# Mutating an antibody Fv against a Lactobacillales head-tail adaptor protein

The target, a head-tail adaptor protein: MYAPQKLKAQSKAQVEDGIGGFNESWRDYKSFDGYIDLLQGSDLTNAQNAFIEESTHVLIIPQYQAGITDDMRILDESNRWYEITYADDPVNIQHHNELYLKFGGVLDG

The starting antibody: VH: QITLKESGPTLVKPTQTLTLTCTFSGFSLTTTGTGVSWIRQPPGKALEWLALIFWNDEKVNNPSLKSRLTVTKDTSKNQVVLTMTNMDPVDTATYYCAREFFEGAFDYWGQGTLVTVSS VL: DIQMTQSPSSLSTSVGDRVTITCRASQGISSNLAWYQQKPGKAPKLLIYEASKLYSGVASRFSGSGSGTDFTFTISSLQPEDVATYFCQQDYTSLLTFGQGTKLEIK

This is the structural model for those sequences.
């Protein structure tokens, strides 16, 4: 078993722009260890819904992290970010997360 | 300005049910990523985390308390309510509510309320 | 359950001294650790999160380091207002746990 990656989930926050409006920005929500794997063609043909079919990766989080939703994004230590396309149902009694991701790019900075 | 305040009874008899209300302002529990926890501290002892409720109504309870805990929220009133059944003198503690910051750390805390459990 | 053990349980030092407090986790917790200050009769105050990140508005004399199981909290030059109890807390699992605390006093 190889070592997990250190990852972050980020959520959007509204930040005042100083003129009565708001800008969206990303803020950190949680950090955790997880495993991101590339999805293969066989995984996509067995997909249960359309969101999984549009995914490029799957993330397994062995230590269950509550509150991660599909309007968040995942950031890795190399500043690669991933859109969450489908977050698994939290009714899983074994308390791990399974998230389907779409690679979004690399953040500068 | 972010504030939280705990309210409820300060004296409870053994076997009774404790109900505490956390009333907060300066933030909303409707904002994605926001959570509020209940944490207690027996006199002279370590903090013990009790329960957490998120904006999406997801809840996490400390399993050592044998399902004695229920946490609920009323987002229209900016309130979180803790119910703890079958109180015992060992449950005597200062009870805090606190806002979750990044990674399960808590940046704003109420002042706390001492709940004494005795006959 | 992840047990958090702090050392020492208390210490007494002089104004201007460097203070070091350690926290040991019973299993690896990556960098998922926070440090709090608590003065008598008051709620805890967050100082450090993610093992080493200084919370907004916290004095720069406070710092944290470590990962895995061994973590260190440092006050570079003790000030009179730093008399308090200091706690570590892990958030690696959903069951959040705190250290037993370290009471800091001035001689």
């Amino acid at each position: 078993m190889y070592a997990p990656q250190k990852l972050k989930a980020q959520s959007k926050a509204q930040v005042e722009d100083g003129i009565g409006g708001f800008n969206e920005s990303w803020r950190d929500y949680k950090s955790f260890d997880g495993y991101i794997d590339l999805l293969q063609g066989s995984d996509l043909t067995n997909a249960q819904n359309a969101f999984i079919e549009e995914s490029t990766h799957v993330l397994i989080i062995p230590q269950y992290q509550a509150g991660i939703t599909d309007d968040m994004r995942i950031l890795d230590e190399s500043n690669r970010w991933y859109e969450i396309t489908y977050a698994d149902d939290p009714v899983n009694i074994q308390h791990h997360n399974e998230l389907y991701l779409k690679f979004g790019g690399v953040l500068d900075g | 300005q972010i504030t939280l305040k705990e309210s409820g009874p300060t004296l409870v008899k053994p076997t009774q049910t404790l109900t505490l209300t956390c009333t907060f302002s300066g933030f909303s529990l409707t904002t994605t990523g926001t959570g509020v926890s209940w944490i207690r501290q027996p006199p002279g002892k370590a903090l013990e985390w009790l329960a957490l409720i998120f904006w999406n109504d997801e809840k996490v309870n400390n399993p050592s308390l044998k399902s004695r805990l229920t946490v609920t929220k009323d987002t229209s009133k900016n309130q979180v309510v803790l119910t703890m059944t079958n109180m015992d003198p060992v449950d005597t503690a200062t009870y805090y509510c606190a806002r979750e910051f990044f990674e399960g750390a808590f940046d704003y805390w109420g002042q706390g309320t001492l709940v004494t459990v005795s006959s | 359950d992840i047990q958090m053990t702090q050392s020492p349980s208390s210490l007494s030092t002089s104004v201007g001294d460097r203070v070091t407090i350690t926290c040991r986790a019973s299993q690896g917790i990556s960098s998922n650790l926070a440090w709090y200050q608590q003065k008598p009769g008051k709620a805890p105050k967050l100082l450090i999160y993610e093992a080493s990140k200084l919370y907004s508005g916290v004095a720069s004399r406070f710092s944290g380091s470590g990962s895995g199981t061994d973590f260190t909290f440092t006050i570079s030059s003790l000030q009179p207002e730093d008399v308090a109890t200091y706690f570590c807390q892990q958030d690696y699992t959903s069951l959040l746990t705190f250290g037993q605390g370290t009471k800091l006093e001035i001689k």

The site spans strands carrying K6, K8, S11, D28 to S31 and D33, and loops carrying Q63 to T69, D71, M72, P90 and Q94. Target residues have no prefix, while H: and L: mark the antibody's heavy and light chains, each numbered sequentially. All structures and changes in binding are computed, not measured. Each round mutates the best design so far, the incumbent.

## Round 1: G to T at position H:33, E to R at position H:58

Problem: How do these CDR-H1 and CDR-H2 mutations alter recognition?

Solution: Predicted recognition is essentially unchanged, and the incumbent stays. H:E58 hydrogen-bonds to Y64 and the G67 backbone, whereas arginine bonds to the backbones of A66 and I68. H:T33 adds a hydrogen bond to S11, so a gain at one position could mask a loss at the other.

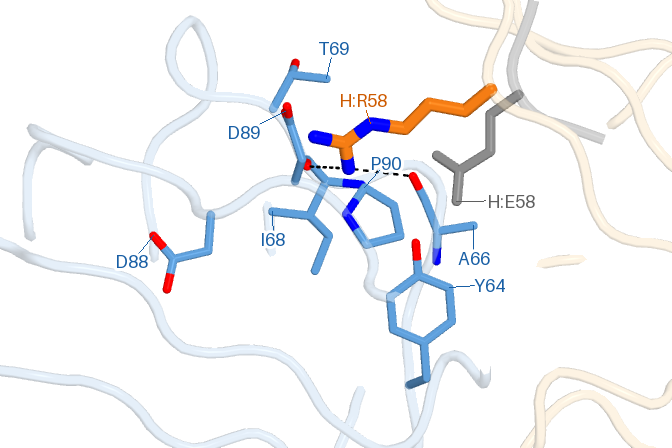
E to R at position H:58 near Y64, A66 and I68, with the old side chain gray, the new one orange and target residues blue. Here and below, any dashes link polar atoms that lie close in one sampled model; the description keeps to bonds found in a majority of the models.

## Round 2: F to A at position H:54, S to M at position L:94

Problem: Would these CDR-H2 and CDR-L3 mutations disrupt binding?

Solution: Yes, predicted binding is severely disrupted, and both are discarded. Beforehand, H:F54 rests against A66 and L:S94 grazes Y64. The variant cannot be placed reliably, so contacts do not explain the loss.

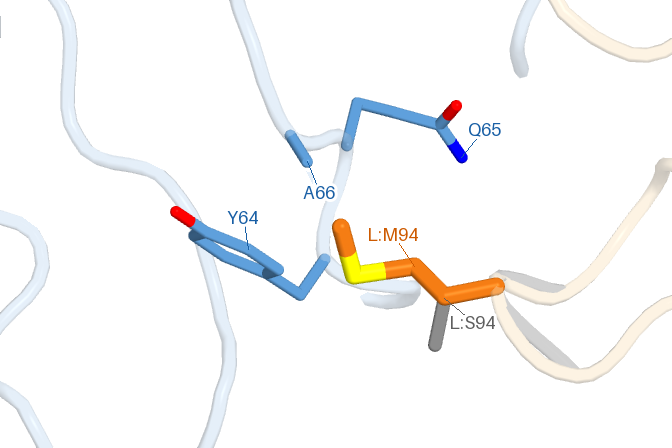
S to M at position L:94, overlaid on the incumbent's pose beside Y64, Q65 and A66.

## Round 3: F to V at position H:54, W to F at position H:55

Problem: Do smaller CDR-H2 side chains confer improved recognition?

Solution: Yes, predicted recognition improves, making this the incumbent. H:F55 keeps tryptophan's contacts with G67 and T69 and adds M72. H:V54 gives up packing against A66, and L:Y92 loses its backbone hydrogen bond to Q65. A better fit at H:55 is plausible, but this round isolates neither mutation.

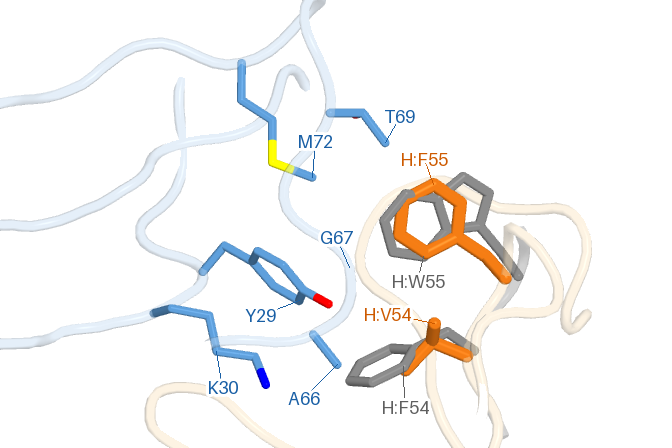
F to V at position H:54 and W to F at position H:55, near A66, G67, T69 and M72.

## Round 4: F to W at position H:102

Problem: Which binds more strongly, this CDR-H3 variant or the incumbent?

Solution: Neither; they are predicted to be equivalent, so phenylalanine stays. Both rings lie against D28 and Y29, and the larger one finds no new partner.

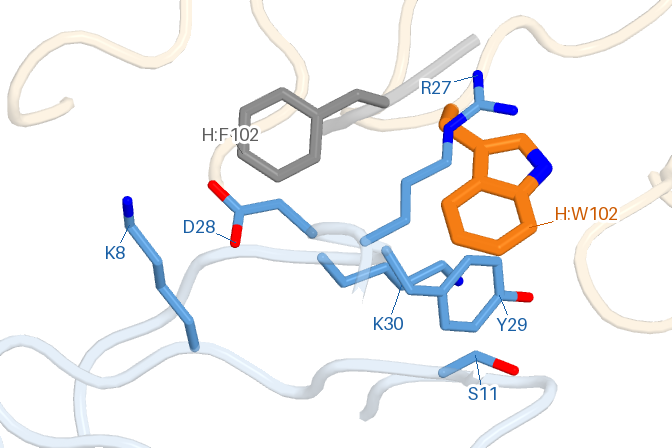
F to W at position H:102, near D28, Y29 and K30.

## Round 5: E to R at position H:103, S to R at position L:30

Problem: Does binding drop with these arginines in CDR-H3 and CDR-L1?

Solution: Yes, predicted binding drops sharply, and the incumbent stays. H:E103 pairs backbone to backbone with Y29 and contacts S31, while L:S30 brushes K6 and D33. The variant has no dependable pose, so repulsion from this lysine-rich surface is only a guess.

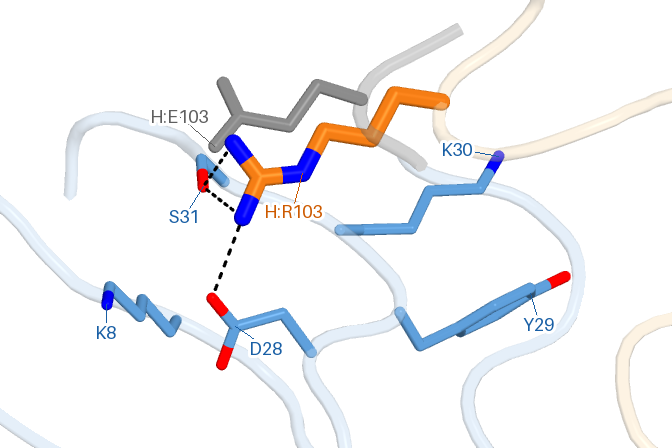
E to R at position H:103, near K8, Y29, K30 and S31.

## Round 6: V to Y at position H:54

Problem: How does an aromatic ring here alter recognition?

Solution: Modelled recognition is about the same, so valine stays. Valine only skims Y29 and G67, whereas tyrosine hydrogen-bonds to K30 and lies against K30, A66 and G67. However, H:F55 loses G67, suggesting that the neighbouring rings compete for space.

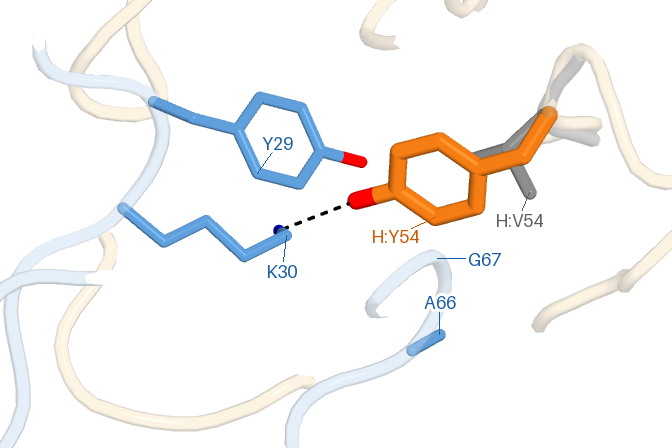
V to Y at position H:54, near K30, A66 and G67.

## Round 7: N to Y at position L:32

Problem: Would this CDR-L1 tyrosine disrupt binding?

Solution: Yes, predicted binding weakens, and asparagine stays. Tyrosine trades a hydrogen bond to the S31 backbone for bonds to D33 and the F32 backbone. Meanwhile, H:E103 loses its backbone pairing with Y29 and L:Y92 its bond to D33, so the added bulk may unsettle useful contacts.

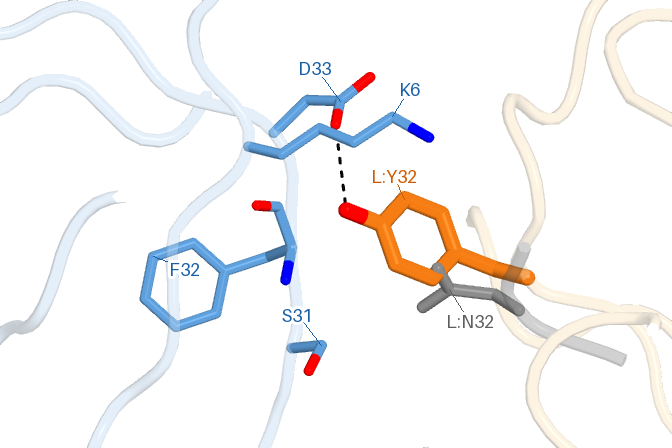
N to Y at position L:32, near S31, F32 and D33.

## Round 8: F to W at position H:55, K to N at position L:53

Problem: Do these CDR-H2 and CDR-L2 mutations confer improved recognition?

Solution: No, predicted recognition worsens, and neither is kept. Tryptophan holds T69 but loses G67 and M72. L:N53 removes a positive charge near K8 without making a lasting contact. The lost packing seems the likelier cause, though the effects are not separated.

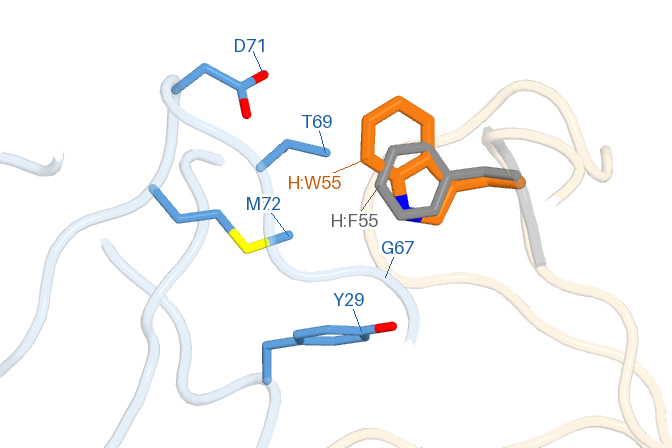
F to W at position H:55, near G67, T69 and M72.

## Round 9: E to F at position H:58, S to W at position L:31

Problem: Which binds more strongly, this doubly aromatic variant or the incumbent?

Solution: The incumbent does, by a wide predicted margin, and it stays. Phenylalanine cannot make glutamate's hydrogen bonds to Y64 and G67, and tryptophan adds bulk where the CDR-L1 serine grazes K6. Without a reliable pose, either could be responsible.

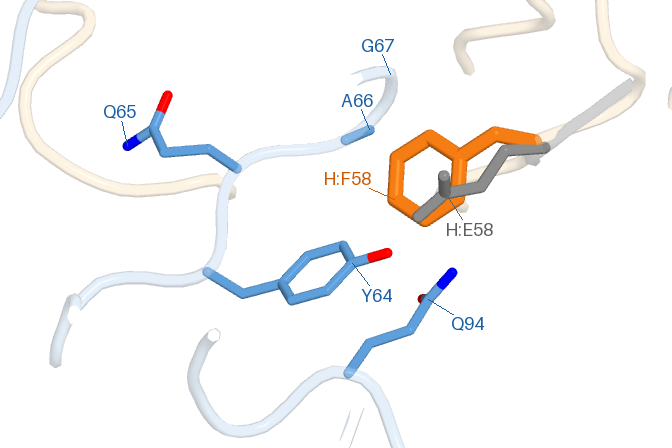
E to F at position H:58, overlaid on the incumbent's pose beside Y64, A66 and G67.

## Round 10: E to L at position H:58, S to P at position L:31

Problem: Judge the leucine and proline variant: does binding drop?

Solution: Yes, computed binding falls steeply, and both are discarded. Again no trustworthy pose emerges. Leucine lacks glutamate's hydrogen-bonding oxygens, and proline may distort CDR-L1, but these remain inferences.

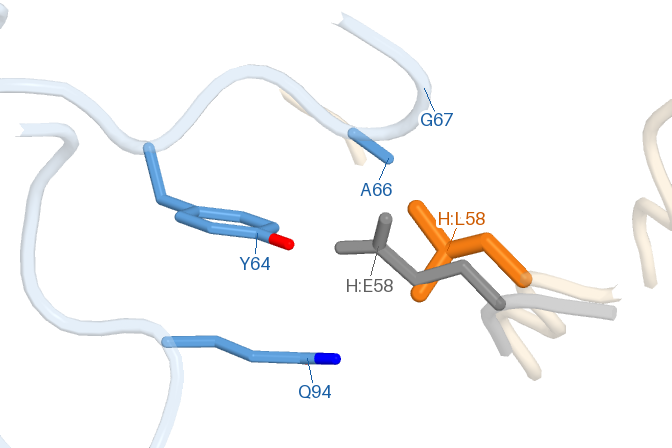
E to L at position H:58, near Y64, A66 and G67.

## Round 11: Y to N at position L:92

Problem: How does this CDR-L3 mutation alter recognition?

Solution: Predicted recognition worsens, so tyrosine stays. It hydrogen-bonds to D33 and rests against D33 and Q63. L:N92 offers only a backbone bond to Q65, apparently too little to replace the ring.

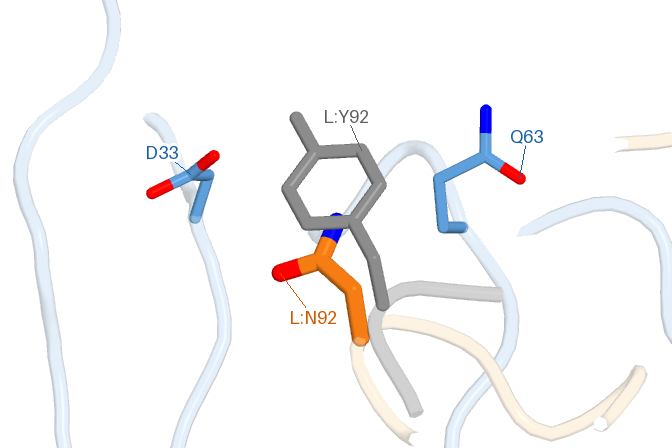
Y to N at position L:92, near D33 and Q63.

## Round 12: S to E at position L:31

Problem: Would an acidic residue here disrupt binding?

Solution: No, modelled binding looks undisturbed, and the incumbent stays. Glutamate turns serine's glancing contact with K6 into a salt bridge. The cost of immobilising and desolvating a long, charged side chain may cancel that attraction.

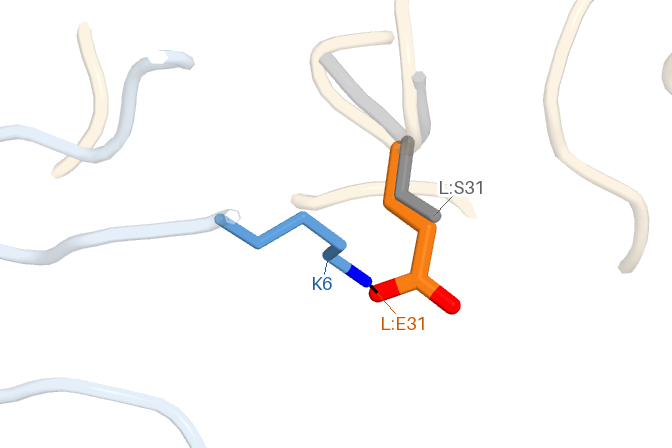
S to E at position L:31, beside K6.

## Round 13: E to N at position H:103

Problem: Does this CDR-H3 amide confer improved recognition?

Solution: Yes, predicted recognition improves, and the variant becomes the incumbent. Glutamate's backbone pairing with Y29 and packing against S31 give way to contact with K30 and a hydrogen bond to the S31 backbone. A shorter, neutral side chain may fit this strand better.

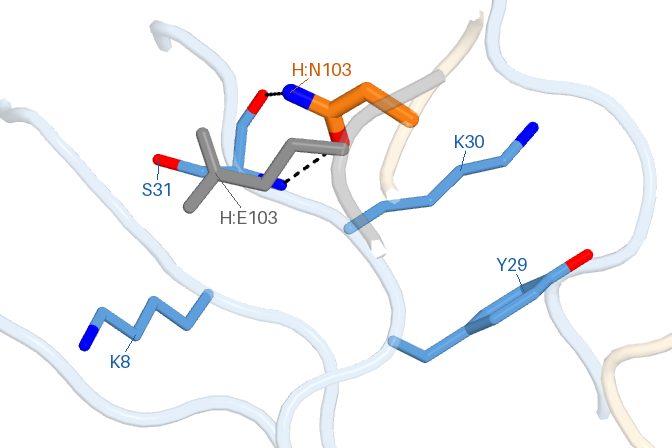
E to N at position H:103, near Y29, K30 and S31.

## Round 14: T to D at position H:32

Problem: Which binds more strongly, this CDR-H1 variant or the incumbent?

Solution: Neither; predicted binding is similar, so threonine stays. It only brushes S11, D71 and M72. In the variant, the H:D32 and H:G33 backbones bond to R27, but the new negative charge near D71 may offset such gains.

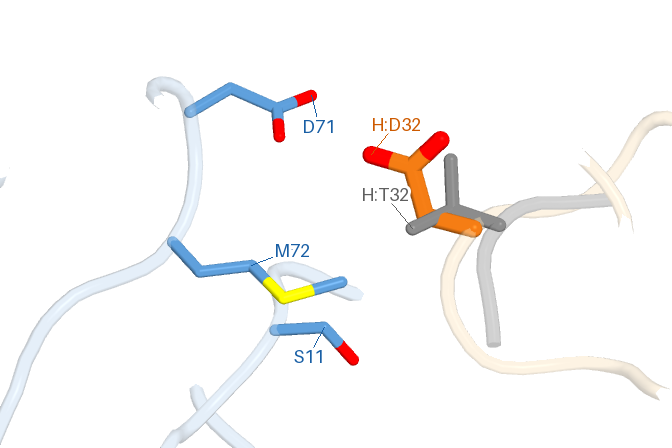
T to D at position H:32, near S11, D71 and M72.

## Round 15: F to R at position H:102, S to D at position L:31

Problem: Judge this pair of new charges: does binding drop?

Solution: No, predicted binding climbs, and both join the incumbent. Where phenylalanine lies along D28 to S31, H:R102 forms a salt bridge with D28 and hydrogen-bonds to its backbone. L:D31 forms a salt bridge with K6, and H:N103 gains bonds to Y29 and S31. Matching charges probably help, though neither mutation is tested alone here.

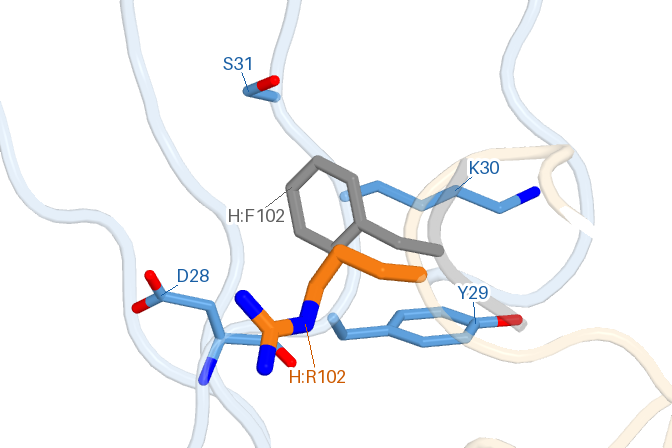
F to R at position H:102, near D28, Y29, K30 and S31.

## Round 16: R to G at position H:102

Problem: How does removing this side chain alter recognition?

Solution: Predicted recognition worsens, so arginine stays. Glycine loses the D28 contacts and merely grazes Y29. H:N103 loses bonds to Y29 and S31, and L:N32 its bond to the S31 backbone, suggesting that arginine also steadies nearby contacts.

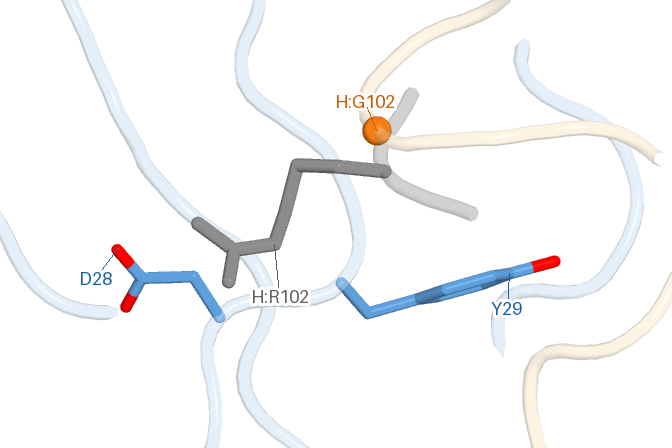
R to G at position H:102, near D28 and Y29.

## The final design

The best design comes from round 15: VH: QITLKESGPTLVKPTQTLTLTCTFSGFSLTTTGTGVSWIRQPPGKALEWLALIVFNDEKVNNPSLKSRLTVTKDTSKNQVVLTMTNMDPVDTATYYCAREFRNGAFDYWGQGTLVTVSS VL: DIQMTQSPSSLSTSVGDRVTITCRASQGISDNLAWYQQKPGKAPKLLIYEASKLYSGVASRFSGSGSGTDFTFTISSLQPEDVATYFCQQDYTSLLTFGQGTKLEIK

It carries H:V54, H:F55, H:R102, H:N103 and L:D31. It is predicted to bind far better than the start, with moderate confidence in the modelled interface.

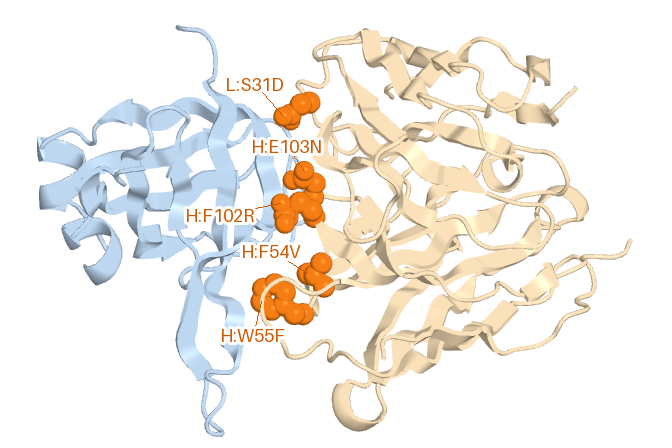
The final complex, with the target pale blue, the binder pale orange and side chains that differ from the start as orange spheres.

## What does this target want from a binder?

Along the strands, the predictions favor arginine at H:102 facing D28, and small amides at H:103 and L:32 bonding to S31. Tyrosine at L:92 spans D33 and Q63. An acid at L:31 pairs with K6, although glutamate alone brings no clear gain.

At the loops, they favor phenylalanine at H:55 against G67, T69 and M72, with valine or tyrosine beside it at H:54. H:58 appears to need a long, hydrogen-bonding side chain.

They argue against bulk at L:32, glycine at H:102 and losing the L:92 ring. Hydrophobic residues at H:58, tryptophan or proline at L:31, alanine at H:54, methionine at L:94 and arginine at H:103 or L:30 also warrant caution, though each appears only in a pair. Extra contacts alone often leave predicted binding no better, especially when they displace existing ones.